# Nanobody design against a restriction endonuclease domain-containing protein

The target was a restriction endonuclease domain-containing protein from Cyanobacteriota.

Target sequence: MTQSPLCQYLSQWAKLEPQRCRQRNSRSFEVIYQGDWYSVADYPGSHGMIIAAVLDSCQQRQISCSFEYVPQSLDTPDKLQISCQSDRVIQHQDPEILTKIPEFLLEQYLIALKENQTVAQCS

Starting nanobody, numbered sequentially along the chain: QVQLQESGGGLVQAGGSLRLSCAASGIPIIYFDVAWYRQTPGKQRERIAIINTDGRINYVDSVKGRFTISRDDAKNTMYLQMNSLIPEDTAVYYCNLGLFGGDKTPEFWGRGTQVTVSS

The predicted pose of the binder on its target:
Amino acid sequence: MTQSPLCQYLSQWAKLEPQRCRQRNSRSFEVIYQGDWYSVADYPGSHGMIIAAVLDSCQQRQISCSFEYVPQSLDTPDKLQISCQSDRVIQHQDPEILTKIPEFLLEQYLIALKENQTVAQCS
Amino acid sequence: QVQLQESGGGLVQAGGSLRLSCAASGIPIIYFDVAWYRQTPGKQRERIAIINTDGRINYVDSVKGRFTISRDDAKNTMYLQMNSLIPEDTAVYYCNLGLFGGDKTPEFWGRGTQVTVSS
Repeated sequence: MTQSPLCQYLSQWAKLEPQRCRQRNSRSFEVIYQGDWYSVADYPGSHGMIIAAVLDSCQQRQISCSFEYVPQSLDTPDKLQISCQSDRVIQHQDPEILTKIPEFLLEQYLIALKENQTVAQCS
Repeated sequence: QVQLQESGGGLVQAGGSLRLSCAASGIPIIYFDVAWYRQTPGKQRERIAIINTDGRINYVDSVKGRFTISRDDAKNTMYLQMNSLIPEDTAVYYCNLGLFGGDKTPEFWGRGTQVTVSS
């Protein structure tokens, strides 16, 4: 049984930042938001909390994040732009893109986090 | 940075209409409950309309039938259509994103827009 992409990113987050994300099992996690821990999983009721926790982490680490959704015509798939830090922008042209926002945001946060850890080691 | 920005407020005569908009940036509203609040000086802020993530809509009695809350998740914007306005509707109106139904959950606030209804 394979983990969803969101669960795979949550597992990576727990390994990289155990002070902000903890894994309870293959499908269940805890995230920190403004100093308190919250249980989350890959289901719609948790997606808002995951987003809020990632954005809270961005704010505390001074990681700049941007979000822009560009609806298109019937002939063109909608676009979603999510970036963390100014020198990386990801565009997604996927008709179901709004259902994937939590995994895309967390993916971009993890990329930014790994980049910052690499820079700190090289200083 | 999460920012909610209200617009559409102003001065209107009794019986008139206004449409308030709230554009969100830095956070997708689709995963949050959306709500409008209002506050008059010296009183507590009051939630007057809410759309939950499951689509359920609720209003307080004082605005029911006159106000309509809506959301456009693709435009990351929520709205409040205000009809049949009366002087008692004069207040600062705030948009809000939240996860209502749990203890101390995330919520985000706009800065407010003044609505003044003259007799």

All structures and effects described here were predicted rather than measured, and real binding may differ.

## Variant 1: I30R/F32L/P106Y

I30R/F32L/P106Y gave a large predicted loss against the starting design. Originally, binder Ile30 and Phe32 in CDR1 lay against target Leu98 and Gly48, respectively, while Pro106 in CDR3 met target Tyr33, Met49 and Ala52. The variant could not be placed reliably on the target, leaving the added charge, lost ring and extra bulk all possible causes.

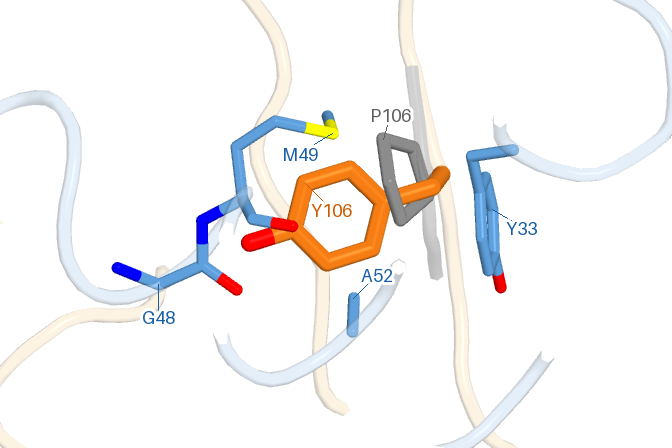
P106Y, with the old side chain gray, the new one orange, and target Tyr33, Met49 and Ala52 blue. The close-ups each come from a single predicted structure, whose polar contacts are dashed; the text follows the consensus of the predictions, so the two can differ.

## Variant 2: P28M/K104W/E107I

Computed binding fell sharply with P28M/K104W/E107I. Binder Pro28 had nestled against target Ile51, Phe67 and Ile101; methionine kept Ile101 but otherwise met Tyr69 and Leu98. In CDR3, tryptophan removed Lys104's salt bridge to target Asp36 and its backbone hydrogen bond to target Tyr38. Binder Ile27 and framework Ala74 also lost contact. A new backbone hydrogen bond from binder Ile107 to target Tyr33, with added packing nearby, apparently could not compensate.

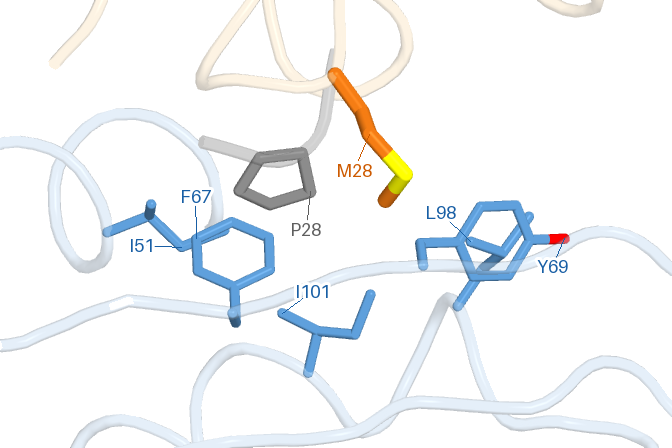
P28M beside target Ile51, Phe67, Tyr69, Leu98 and Ile101.

## Variant 3: F32L/L99A

F32L/L99A brought a large predicted loss. Binder Phe32 and CDR3 Leu99 had both covered target Gly48, with Leu99 also reaching target Met49. Glycine leaves a hollow on a helix surface that smaller partners may fail to fill, although no dependable complex emerged to confirm this.

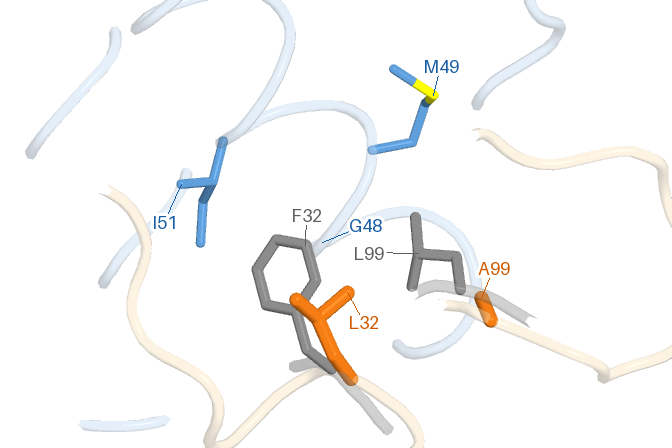
L99A and F32L near target Gly48, Met49 and Ile51.

## Variant 4: G26D/I27L/F32K

With G26D/I27L/F32K, computed binding went far down. Binder Gly26 had grazed target Leu55 and Phe67, and binder Ile27 had rested on that leucine. Aspartate and lysine introduced charges facing largely nonpolar surface, where shedding water would be costly. That explanation remained tentative because the variant's placement was uncertain.

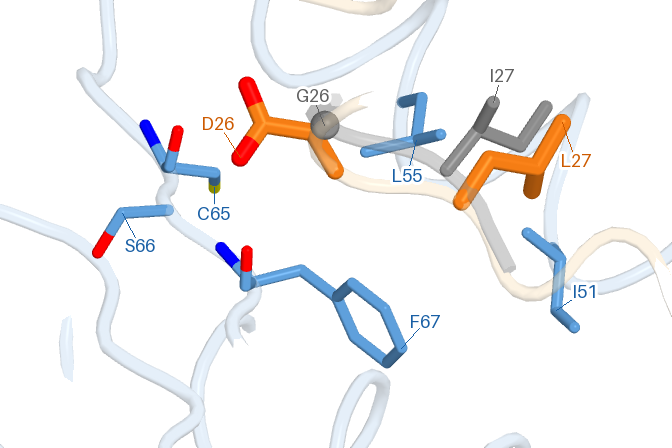
I27L and G26D, overlaid on the earlier design's pose, near target Leu55 and Phe67.

## Variant 5: G26I/Y31F

G26I/Y31F produced a predicted gain and became the running best. Binder Ile26 now pressed against target Leu55. Binder Phe31 gave up tyrosine's hydrogen bonds to the backbone of target Leu98 and Thr99, but stayed among target His47, Ile51, Ile101 and Pro102 and also lay against Thr99. Better nonpolar packing probably helped, though neither replacement was tested alone.

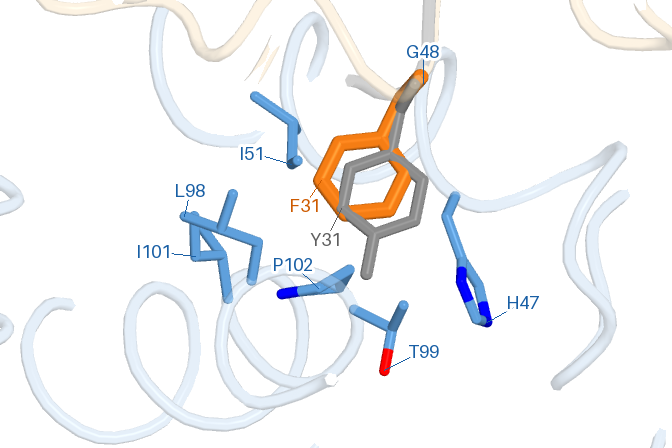
Y31F among target His47, Ile51, Leu98, Thr99, Ile101 and Pro102.

## Variant 6: F32Y/L99F/T105I

A large predicted loss followed F32Y/L99F/T105I. Binder Tyr32 stayed on target Gly48 and hydrogen-bonded to its backbone, while binder Ile105 made only glancing contact. Phenylalanine at binder position 99, however, gave up leucine's hold on target Gly48 and Met49 and merely brushed Gly45. The lost packing may have outweighed the new hydrogen bond.

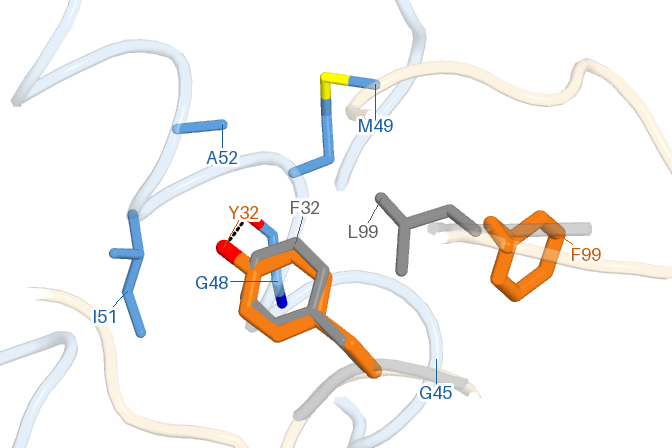
F32Y and L99F near target Gly45, Gly48 and Met49.

## Variant 7: F31H/F32L/D103S

F31H/F32L/D103S lowered computed binding. Binder His31 kept most of phenylalanine's neighbors and hydrogen-bonded to the backbone of target Leu98, but lost target Ile101. Binder Leu32 still covered target Gly48, and Ser103 dropped aspartate's faint contact with target Tyr38. A smaller, more polar ring may have suited the pocket less well, but its effect was not isolated.

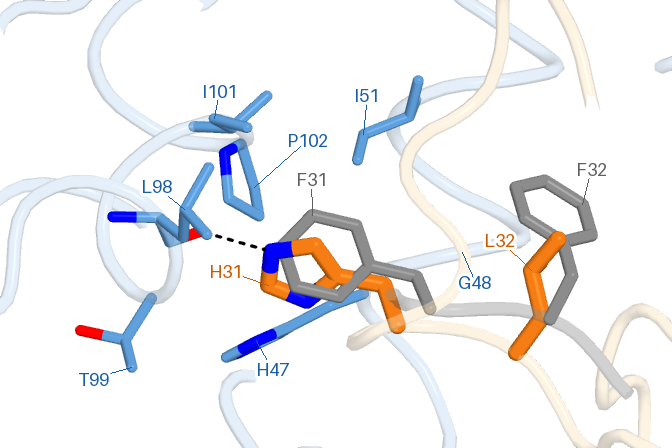
F31H and F32L with target His47, Gly48, Leu98 and Ile101.

## Variant 8: P28L/F31T

Computed binding dropped steeply with P28L/F31T. Binder Pro28 and Phe31 had shared target Ile51 and Ile101. Removing both a rigid proline and a broad aromatic face plausibly disrupted the fit of CDR1, though the prediction offered no trustworthy arrangement to inspect.

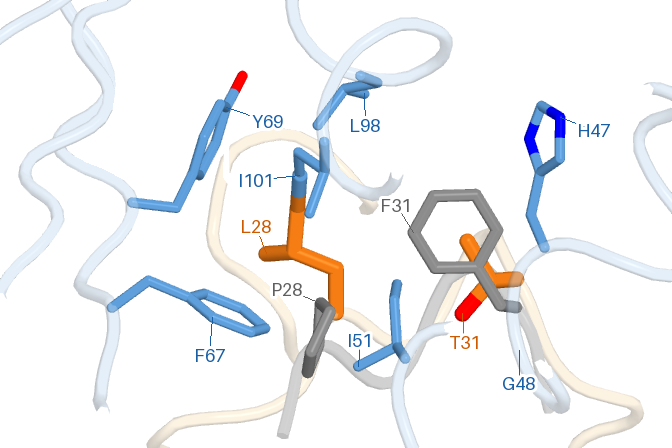
F31T and P28L near target His47, Ile51, Phe67 and Ile101.

## Variant 9: L99F/P106T

L99F/P106T led to a large predicted loss. Binder Leu99 and Pro106 had both leaned on target Met49, and the variant's contacts could not be assigned with confidence. Phenylalanine had already fitted poorly at position 99 in variant 6, while threonine brought a hydroxyl to a mostly nonpolar patch; either could have contributed.

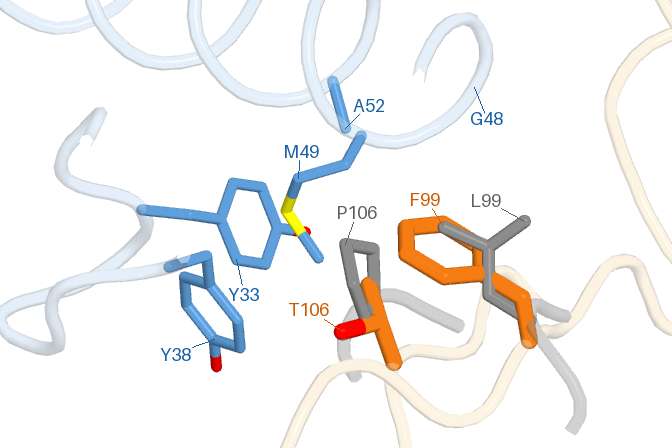
P106T and L99F, overlaid on the earlier design's pose, near target Tyr33, Gly48 and Met49.

## Variant 10: G101P

Computed binding went up with G101P, which joined G26I/Y31F in the running best. Neither glycine nor proline at this CDR3 position touched the target consistently, so contacts did not explain the gain. Proline restricts backbone motion and may have steadied a useful loop shape.

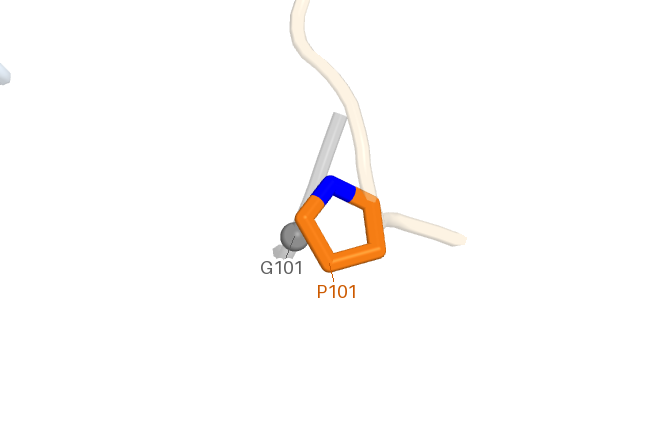
G101P, with no target residue near enough to be drawn.

## Variant 11: F31S/P106F

F31S/P106F caused a large predicted loss. Of the pocket around binder Phe31, serine retained only target His47, suggesting it was too small to fill the space. Binder Phe106 met target Tyr33 and Ala52 but missed Met49. The nanobody shifted, bringing its Pro101 against target Tyr38, which lost its hydrogen bond with the backbone of binder Lys104.

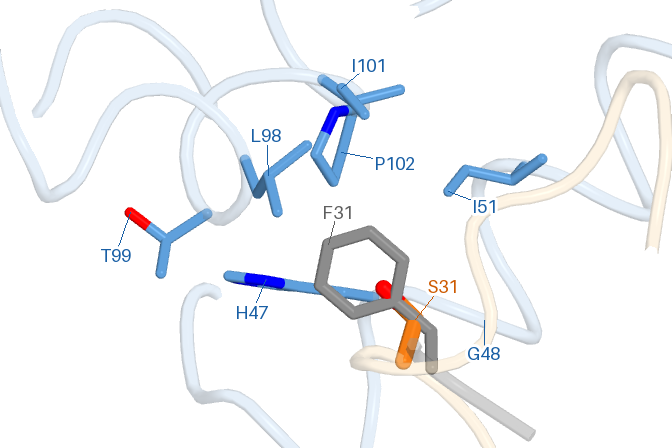
F31S with target His47, Ile51, Ile101 and Pro102.

## Variant 12: I26G/F31L/T53S

After I26G/F31L/T53S, computed binding was far lower. Glycine removed the side chain that had met target Leu55, and leucine replaced the flat ring of binder Phe31. Thr53 in CDR2 had made no stable contact, so the CDR1 replacements seemed likelier causes, although the complex was too uncertain to tell.

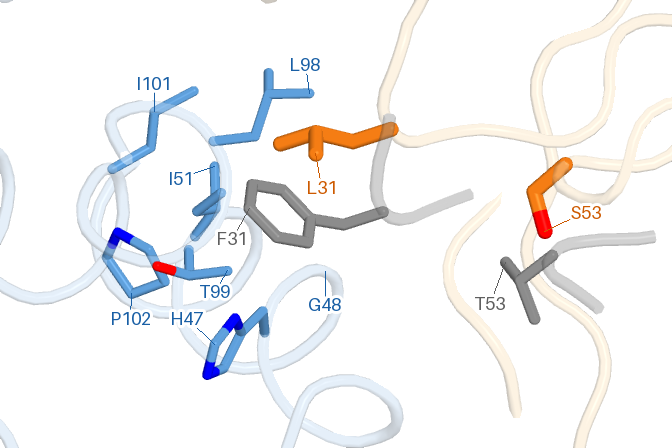
F31L and T53S, shown with target His47, Ile51, Ile101 and Pro102.

## Variant 13: I26L/F31V/P106I

The predicted loss from I26L/F31V/P106I was large. Binder Leu26 met target Ser66 instead of Leu55. Binder Val31 lost the ring's pocket contacts and touched target Gly48, which binder Phe32 no longer covered. Binder Ile106 lay against target Tyr33, Tyr38 and Met49. Every replacement was hydrophobic, suggesting that shape mattered as well as nonpolar character.

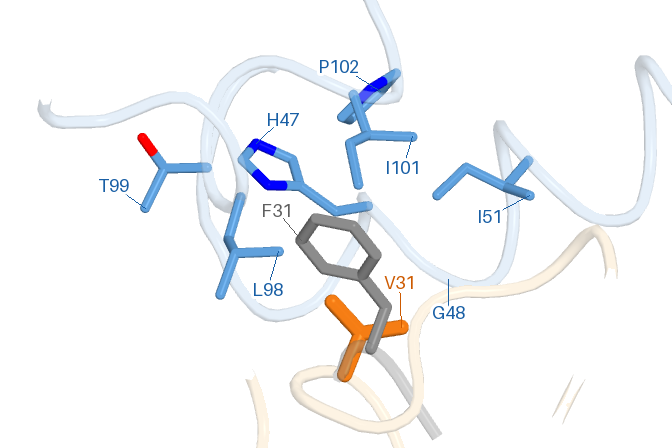
F31V near target His47, Gly48, Ile51 and Ile101.

## Variant 14: P106V

P106V left computed binding essentially unchanged and was not kept. Valine retained target Tyr33 and Met49 and exchanged Ala52 for Tyr38. Binder Pro101 and Lys104 also settled against target Tyr38, with Lys104 trading its backbone hydrogen bond to that residue for a bond to the backbone of target Trp37. These exchanges apparently balanced out.

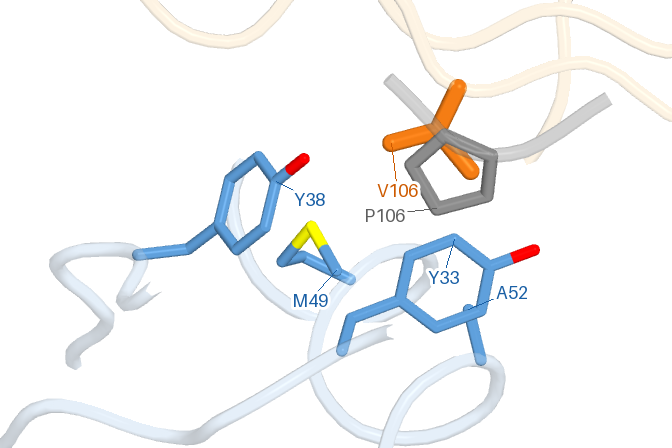
P106V beside target Tyr33, Tyr38, Met49 and Ala52.

## Variant 15: F31G/L99T/F108V

F31G/L99T/F108V sent computed binding far down. It removed the pocket-filling ring of binder Phe31, put a smaller polar residue opposite target Gly48 and Met49, and shortened binder Phe108, which had skimmed target Tyr33 and Ala52. Lost nonpolar surface was a plausible cause, but no reliable binding geometry emerged.

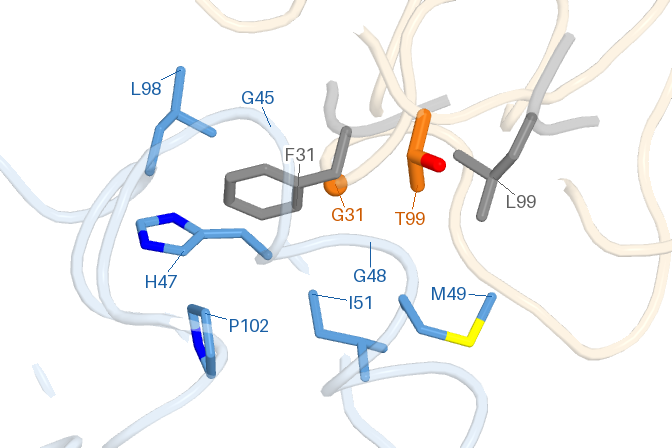
F31G and L99T near target His47, Gly48, Met49 and Ile51.

## Variant 16: L99Y

L99Y alone gave a large predicted loss. Tyrosine left target Gly48 and Met49 to lie against Gly45 and hydrogen-bond to its backbone. This single replacement showed the importance of binder Leu99 most directly. As with phenylalanine, a rigid ring seemed unable to fit where the branched leucine had.

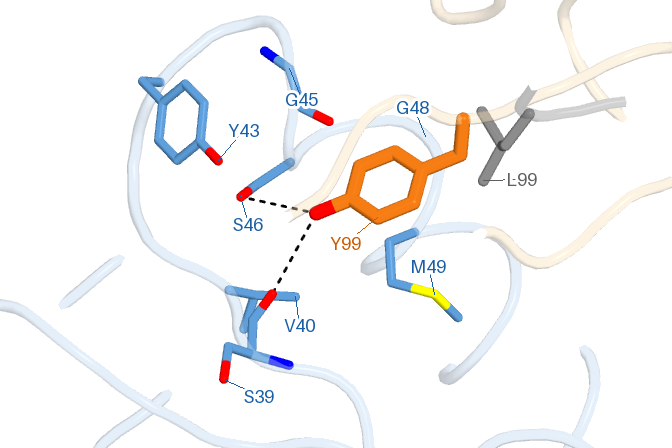
L99Y near target Gly45, Gly48 and Met49.

## Variant 17: I30M/D33N/P106V

I30M/D33N/P106V yielded a predicted gain and became the running best. Binder Ile30 had by then only grazed target Leu98, whereas the longer methionine lay against Leu98 and Thr99. Binder Val106 repeated its contacts from variant 14. Since P106V alone had been neutral, I30M was a plausible contributor. Binder position 33 made no stable contact before or after, but removing its charge could also have mattered.

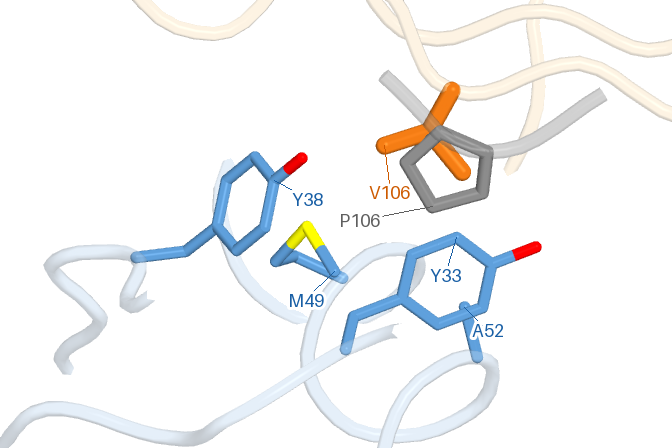
P106V with target Tyr33, Tyr38, Met49 and Ala52.

## The overall best design

The best design carried G26I/I30M/Y31F/D33N/G101P/P106V. It showed a large predicted gain over the start, and its interface was modelled with confidence.

Final sequence: QVQLQESGGGLVQAGGSLRLSCAASIIPIMFFNVAWYRQTPGKQRERIAIINTDGRINYVDSVKGRFTISRDDAKNTMYLQMNSLIPEDTAVYYCNLGLFPGDKTVEFWGRGTQVTVSS

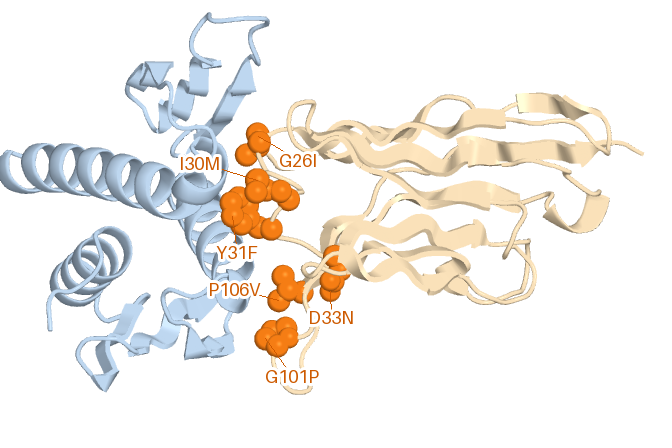
The whole final complex, with the target pale blue, the binder pale orange and side chains differing from the start as orange spheres.

## What this target wanted from a binder

The predictions favored closely fitted nonpolar side chains over the target's helices. In CDR1, Phe31 filled the pocket formed by target His47, Ile51, Thr99, Ile101 and Pro102, flanked by compact Pro28 on target Ile51, Phe67 and Ile101 and aromatic Phe32 over target Gly48. Binder Ile26 and Ile27 covered target Leu55, and flexible Met30 reached target Leu98 and Thr99.

In CDR3, they favored leucine at 99 against target Gly48 and Met49, proline at 101, and a compact proline or valine at 106 against target Tyr33 and Met49. Binder Lys104 supplied polar contact with the target strand around Trp37.

They disfavored aromatic rings at binder position 99, even when a hydrogen bond was added. Smaller residues at 31, 32 or 99, charges at 26, 30 or 32, and aromatic rings at 106 also accompanied predicted losses, though only in combination with other replacements.